Mutating a minibinder against a Neisseriaceae Mop domain-containing protein

The target is a Mop domain-containing protein from Neisseriaceae, or possibly one domain of it: MKSSARNQLAGTVTHIEHSNGSCLVTLASAGGIEIHAQISSFSLKRLKLSVGSPVIAMIKAASVVLATDLAPMTLSAENCLNGTVKRVEQGAVNNVVTLDINNEINLCATITLYSSETLALEPDLPATAVFNANQVMLGVLI

The starting design is this 86-residue minibinder: SVREWLRGMSREDRRNFLRQILALPRGEPVTVTSGDDSVTIDPNDSDEVDDAIDRMERYLDDGEAFTVKINGKPLMRVPSADADAQ

A model of the two together, with the target as the first chain:
Amino acid sequence: MKSSARNQLAGTVTHIEHSNGSCLVTLASAGGIEIHAQISSFSLKRLKLSVGSPVIAMIKAASVVLATDLAPMTLSAENCLNGTVKRVEQGAVNNVVTLDINNEINLCATITLYSSETLALEPDLPATAVFNANQVMLGVLI
Amino acid sequence: SVREWLRGMSREDRRNFLRQILALPRGEPVTVTSGDDSVTIDPNDSDEVDDAIDRMERYLDDGEAFTVKINGKPLMRVPSADADAQ
């Protein structure tokens, strides 16, 4: 099966914050880049996740917001990853933008043609990928 | 299974994911094992990384099980195609 520009990141669980019915899982991806995933306590138990567990983090490209201003903006989103535009692939309705994060991982975002032009996205320019922890799905690798 | 998931990816996406697996240890040597066949690579050496990815893709194509480890601990287990059929 072919997946659209869906982000699939390998990582290791470094921290699990429990709350009533929900867990905030922190994982370290390549280069120590942190990703935060909010999952149910049921899913945590079903997947048998603990600190040290190797996981896949999956994020839809459509769930990733791109921002081009690096000014000190505070966002409610738990994941803000600074990167450099690697390529922009133009489609009929949307562009797929690939960010390079510290030469360690790539993240793809699907944005409208209008937004791509308005943000003036082109290779080698800085951009920040923004997405909420509840938009991250976790799978197990072992 | 992890095998089915990897086989369902495009070649480009699969190779990018395997590269991430090899980079997780942050420079510590990584071992790829299939049965008696074993290689330990320096993840900072791009030729060794590419060779390890080629090896893992060969194991996938051949239906062979393989495991990626650091310091004896598994990062990823890929079952054989026969084990997936069960």

The site consists mostly of target strands, including Gln8 through Gly11 and Ile56, along with Leu141 and Ile142 at the end of the chain. The binder meets it with its first two helices, nearby loops and its fourth strand. All structures and binding outcomes here are computed predictions, unsupported by experiment. Each candidate is made from, and compared with, the best design so far, called the baseline.

The first candidate changes binder Gln20 to Pro, and predicted affinity decreases sharply. From the second helix, Gln20 hydrogen-bonds to the backbone of target Gln8 and Ala10 and rests against Leu9 and Ile105. The mutant cannot be placed reliably, plausibly because proline both removes the side-chain amide and disrupts the helix.

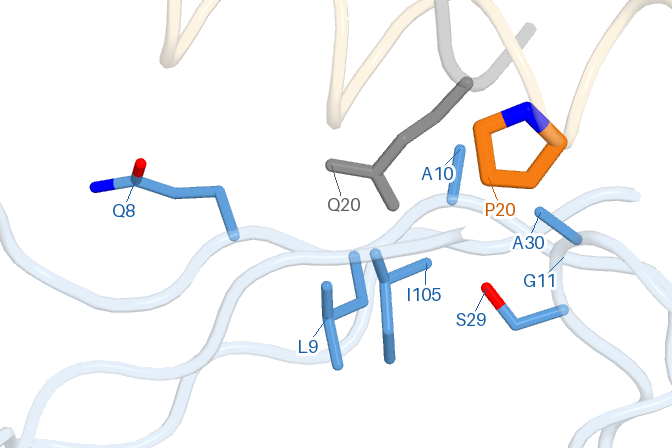
Binder Gln20 to Pro, with the old side chain gray, the new one orange, and target residues including Gln8, Leu9 and Ala10 blue. These views use one predicted model apiece and draw its polar contacts as dashes; the text counts only contacts that most of the models share.

Binder Phe17 to Asn comes out far behind in the prediction. The ring, also on the second helix, covers target Ala10, Ile56 and Leu141. A small polar amide probably suits that greasy patch poorly, and no convincing complex emerges.

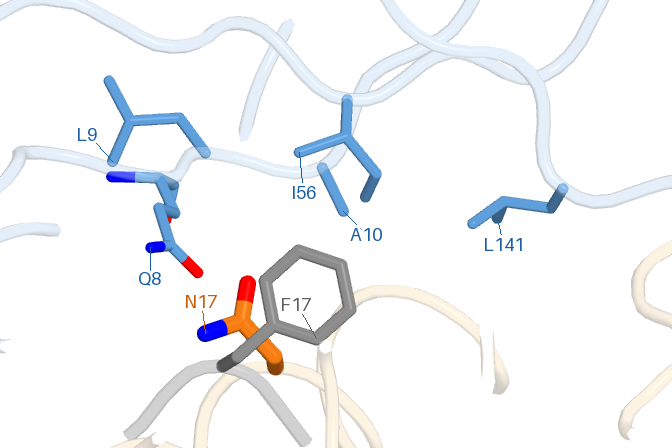
Binder Phe17 to Asn, beside target Ala10, Ile56 and Leu141.

Binder Trp5 to Phe, in the first helix, is predicted to be beneficial and joins the baseline. Either ring lies against target Gln8 and Ile56, while a salt bridge between binder Glu12 and target Arg87 disappears. The smaller ring may fit more comfortably, though the contacts do not explain the gain.

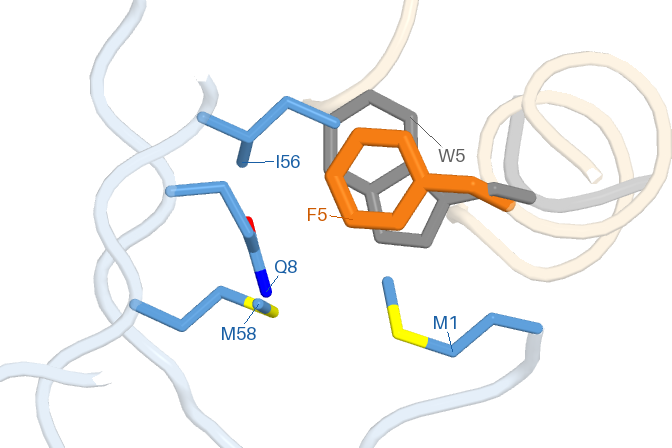
Binder Trp5 to Phe, with target Gln8, Ile56 and Met58.

With binder Met9 to Leu, predicted affinity increases, and the mutation is kept. This loop residue touches target Gln8 before and after, and binder Glu12 regains its salt bridge to target Arg87. Leucine is less flexible than methionine and might steady the connection between the helices.

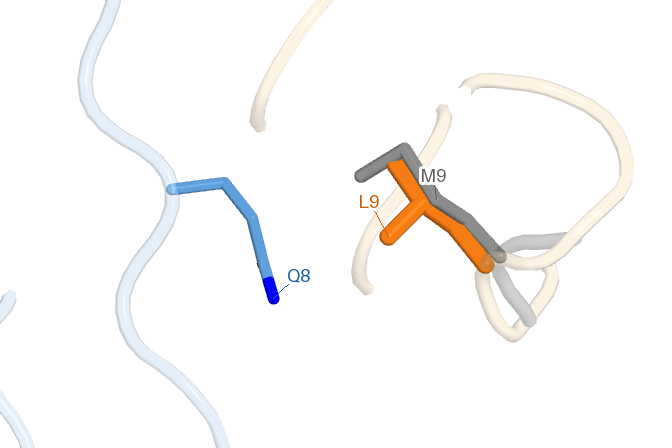
Binder Met9 to Leu, next to target Gln8.

Pairing binder Arg26 to Tyr with Arg77 to Tyr is predicted to be deleterious. Loop residue 26 gives up a glancing contact with target Gly32. Residue 77, on the fourth strand, keeps its main-chain hydrogen bond to target Leu141 but no longer leans on Ile142. That lost packing may matter, although neither mutation is tested alone.

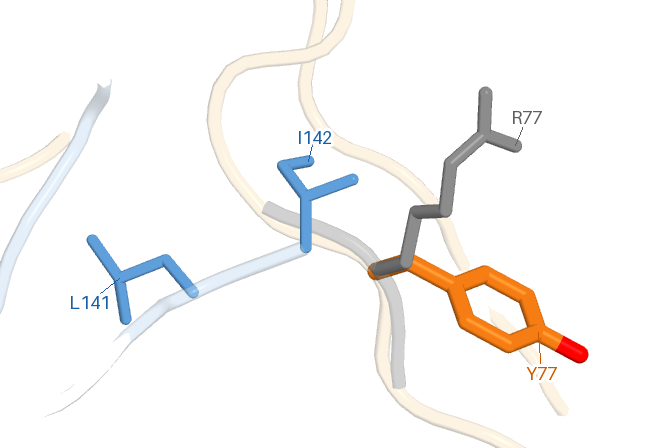
Binder Arg77 to Tyr, alongside target Leu141 and Ile142.

A candidate combining binder Phe17 to Ala and Met76 to Lys falls far behind in the prediction. In the baseline, Phe17 spans target Gln8, Ala10, Ile56 and Leu141, and Met76 reaches Leu141 from the fourth strand. The mutant has no dependable binding mode; removing a ring and putting a charge near that leucine could both contribute.

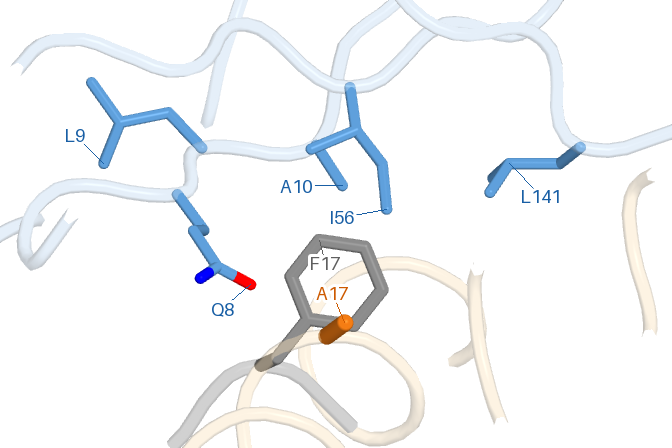
Binder Phe17 to Ala, with target Gln8, Ala10, Ile56 and Leu141.

Binder Asn16 to Ser is predicted to be neutral, so the baseline stands. Neither side chain holds a lasting target contact from this spot on the second helix. Elsewhere, binder Gln20 trades target Leu9 for Ile105, and binder Arg26 gains a hydrogen bond to the backbone of target Ala30, with no apparent net benefit.

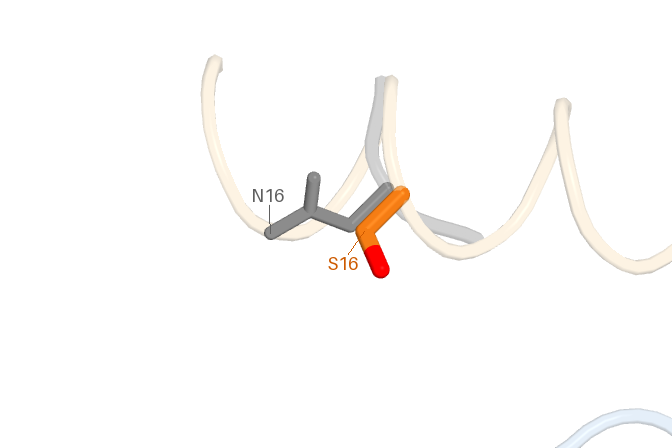
Binder Asn16 to Ser, with no target residue near enough to draw.

Changing binder Pro79 to Leu leaves predicted affinity about the same and is not carried forward. This loop position does not engage the target with either residue, so the added hydrophobic surface presumably has nothing to cover.

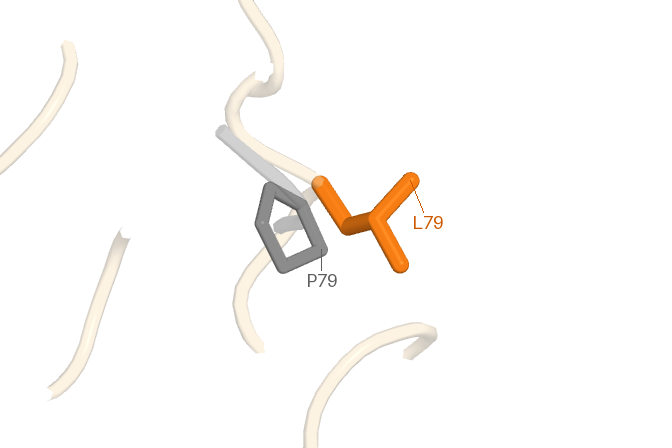
Binder Pro79 to Leu, with no target residue within drawing range.

Binder Phe17 to Val together with Gln20 to Phe is predicted to be strongly deleterious. Valine has less reach across the patch around target Ile56, and phenylalanine cannot reproduce glutamine's hydrogen bonds to target Gln8 and Ala10. Either could explain why the binder's placement becomes uncertain.

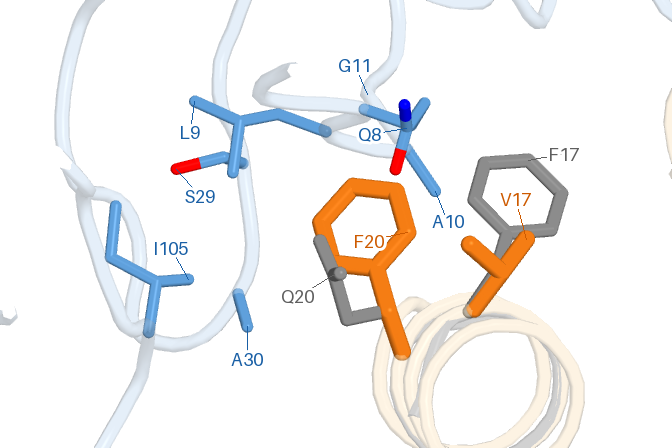
Binder Gln20 to Phe and Phe17 to Val, laid onto the earlier design's pose near target Gln8, Ala10 and Ile105.

For binder Leu24 to Val, predicted affinity decreases steeply. Leucine extends from the second helix to target Ala10, Gly11 and Ser29, whereas the valine mutant yields no trustworthy complex. A shorter, beta-branched side chain may fail to reach that surface, and it is also less at home in a helix.

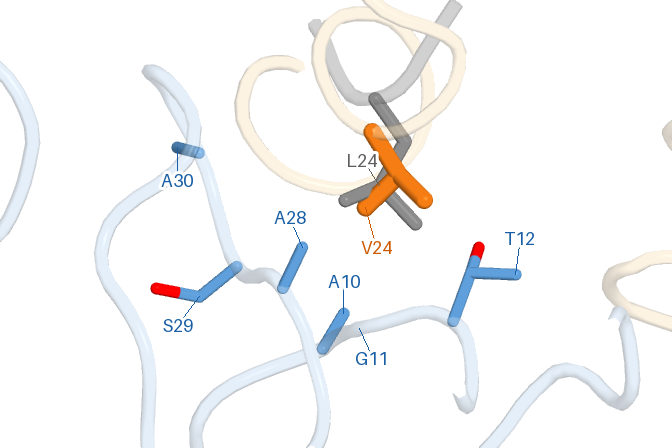
Binder Leu24 to Val, facing target Ala10, Gly11 and Ser29.

The candidate with binder Met76 to Tyr and Arg77 to Met comes out far behind in the prediction. The original pair holds target Leu141 and Ile142 through packing and a main-chain hydrogen bond. A rigid tyrosine might fit badly, but with two mutations and no reliable model of the complex, the cause stays open.

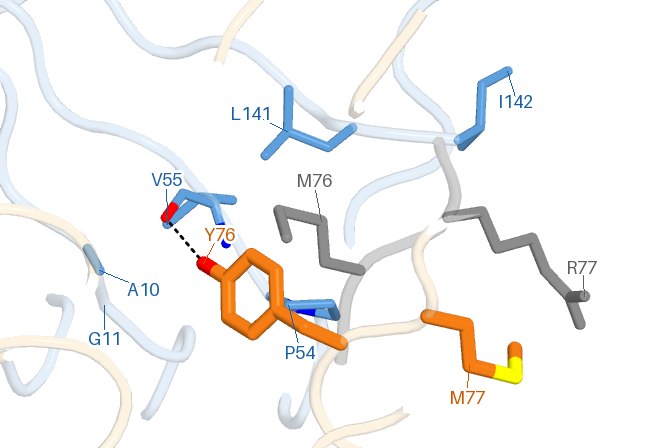
Binder Met76 to Tyr and Arg77 to Met, with target Pro54, Leu141 and Ile142.

Binder Gln20 to Ala causes a large decrease in predicted affinity. Alanine loses the hydrogen bonds to target Gln8 and Ala10 and the contact with target Leu9, and binder Phe17 slips off Gln8. Since alanine suits helices, the result points to the missing glutamine side chain, suggesting that proline's problem goes beyond helix disruption.

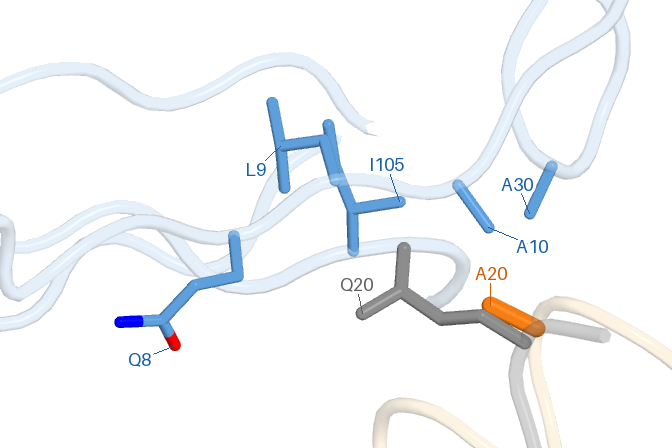
Binder Gln20 to Ala, opposite target Gln8, Leu9 and Ala10.

Binder Leu24 to Met comes out behind in the prediction. Methionine still covers target Ala10 and Gly11 but exchanges Ser29 for Thr12. The penalty is milder than valine's, which suggests that reach helps and that leucine's shape fits this surface best of the three.

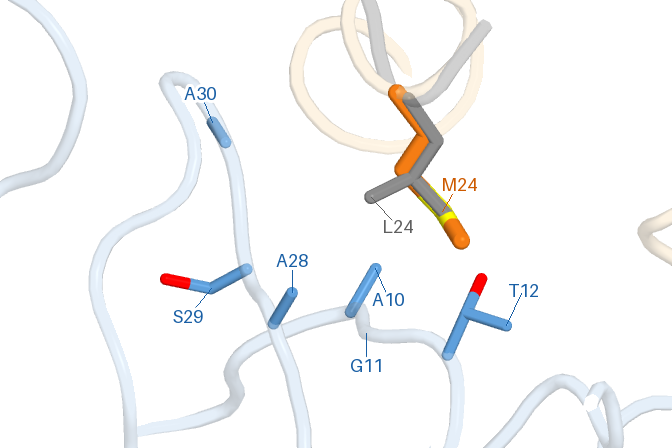
Binder Leu24 to Met, near target Ala10, Gly11, Thr12 and Ser29.

Mutating binder Met76 to Thr is predicted to be highly deleterious. Threonine still touches target Leu141 and even adds a hydrogen bond to its backbone, but binder Ile21 loses contact with target Ala10. The new bond apparently cannot compensate for losing methionine's longer nonpolar chain, which may help seat the binder.

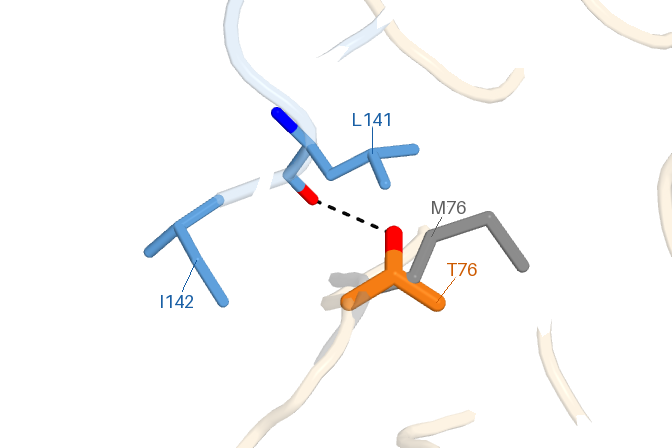
Binder Met76 to Thr, beside target Leu141 and Ile142.

Binder Gly8 to Arg plus Ile70 to Ala comes out ahead in the prediction, and both enter the baseline. Gly8, in the first helix, only grazes target Met1 and Ser3, and arginine makes no persistent contact. Position 70, on the third strand, has none before or after. Binder Gln20 and Leu24 also lose contact with target Leu9 and Ser29, respectively, so the contacts do not account for the gain. Replacing glycine might stabilize the helix, but neither mutation can be credited alone.

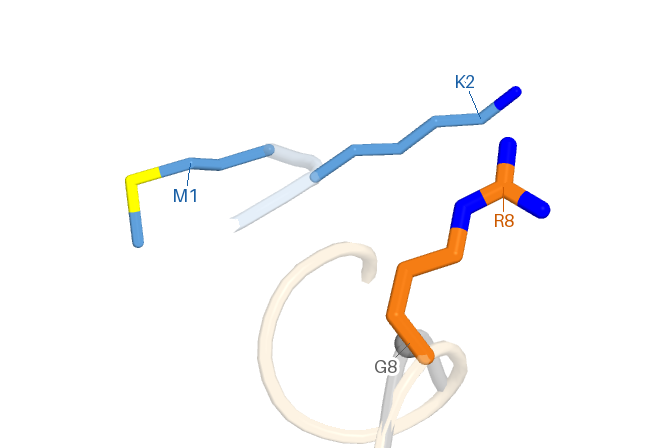
Binder Gly8 to Arg, with target Met1 and Lys2.

When binder Pro74 to Asp accompanies Met76 to His, predicted affinity decreases greatly. The original fourth-strand residues sit against target Ile142 and Leu141, respectively. More polar replacements are likely poor partners for those aliphatic side chains, and no clear bound arrangement is found.

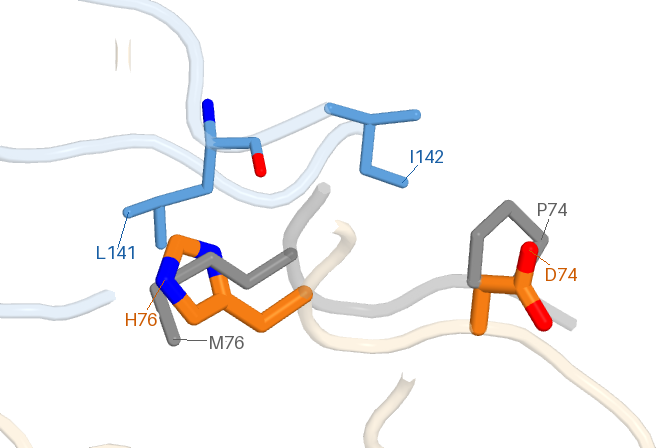
Binder Pro74 to Asp and Met76 to His, by target Leu141 and Ile142.

Binder Glu4 to Met with Phe17 to Leu comes out roughly level in the prediction, and neither is kept. Position 4, in the first helix, has no stable target contact either way. Leu17 retains target Gln8, Ala10 and Ile56 but loses Leu9 and Leu141, while binder Ile21 switches from target Ala10 to Leu141. A sizeable aliphatic residue thus seems workable here, perhaps because its neighbor fills in.

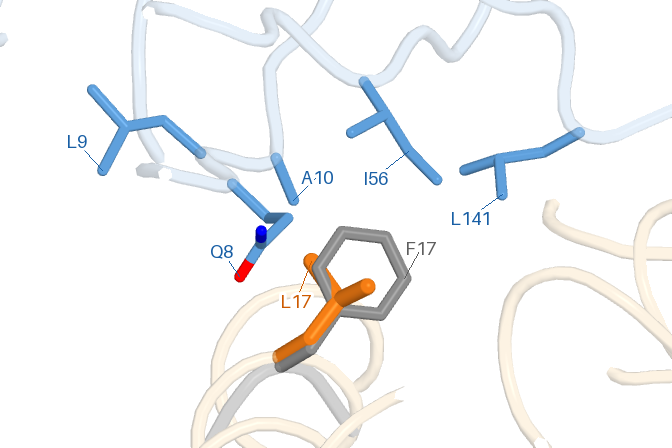
Binder Phe17 to Leu, among target Gln8, Ala10, Ile56 and Leu141.

Combining binder Val2 to Ala and Lys69 to Glu is predicted to be severely deleterious. Shortening residue 2, in the first helix, removes its contact with target Leu141, and binder Phe17 loses target Leu9. Residue 69, on the third strand, stays clear of the target. Lost packing is a plausible cause, but the charge reversal cannot be excluded.

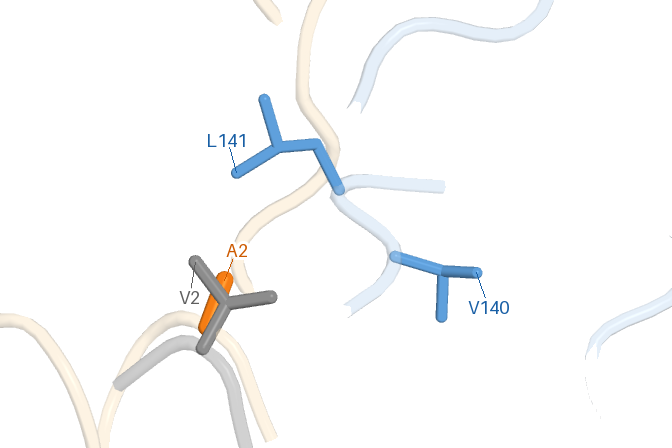
Binder Val2 to Ala, next to target Val140 and Leu141.

The best design carries Trp5 to Phe, Gly8 to Arg, Met9 to Leu and Ile70 to Ala, and comes out far ahead of the start in the prediction, with a confidently modelled interface: SVREFLRRLSREDRRNFLRQILALPRGEPVTVTSGDDSVTIDPNDSDEVDDAIDRMERYLDDGEAFTVKANGKPLMRVPSADADAQ

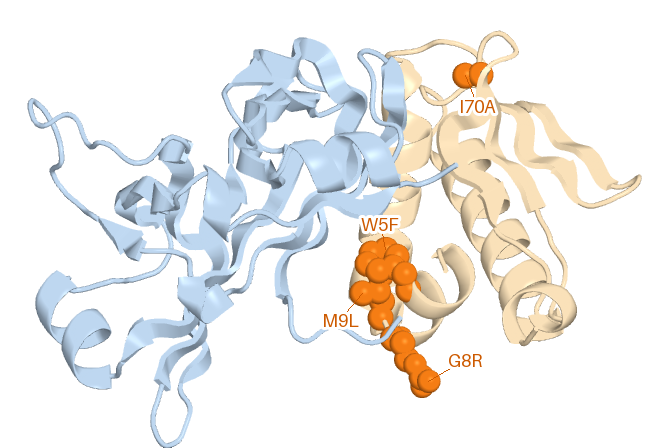
The final complex, with the target pale blue, the binder pale orange and the side chains that differ from the start as orange spheres.

Against this target, the predictions favor a binder whose second helix offers glutamine at 20 to hydrogen-bond with the backbone of target Gln8 and Ala10. They favor a large hydrophobic residue at 17 over target Ala10 and Ile56, either phenylalanine or possibly leucine, and leucine at 24 against target Ala10 and Gly11. Around target Gln8, phenylalanine at binder position 5 and leucine at 9 are preferred.

Target Leu141 and Ile142 appear best served by binder Val2, Pro74, Met76 and Arg77, which supply packing and a main-chain hydrogen bond, although only Met76 is tested alone. Binder Arg8 and Ala70 are favored as a pair, without direct contacts to explain why. The predictions argue against removing the amide at 20, placing small or polar residues at 17, reshaping the leucine at 24, or trading methionine at 76 for a polar side chain, even one that adds a hydrogen bond.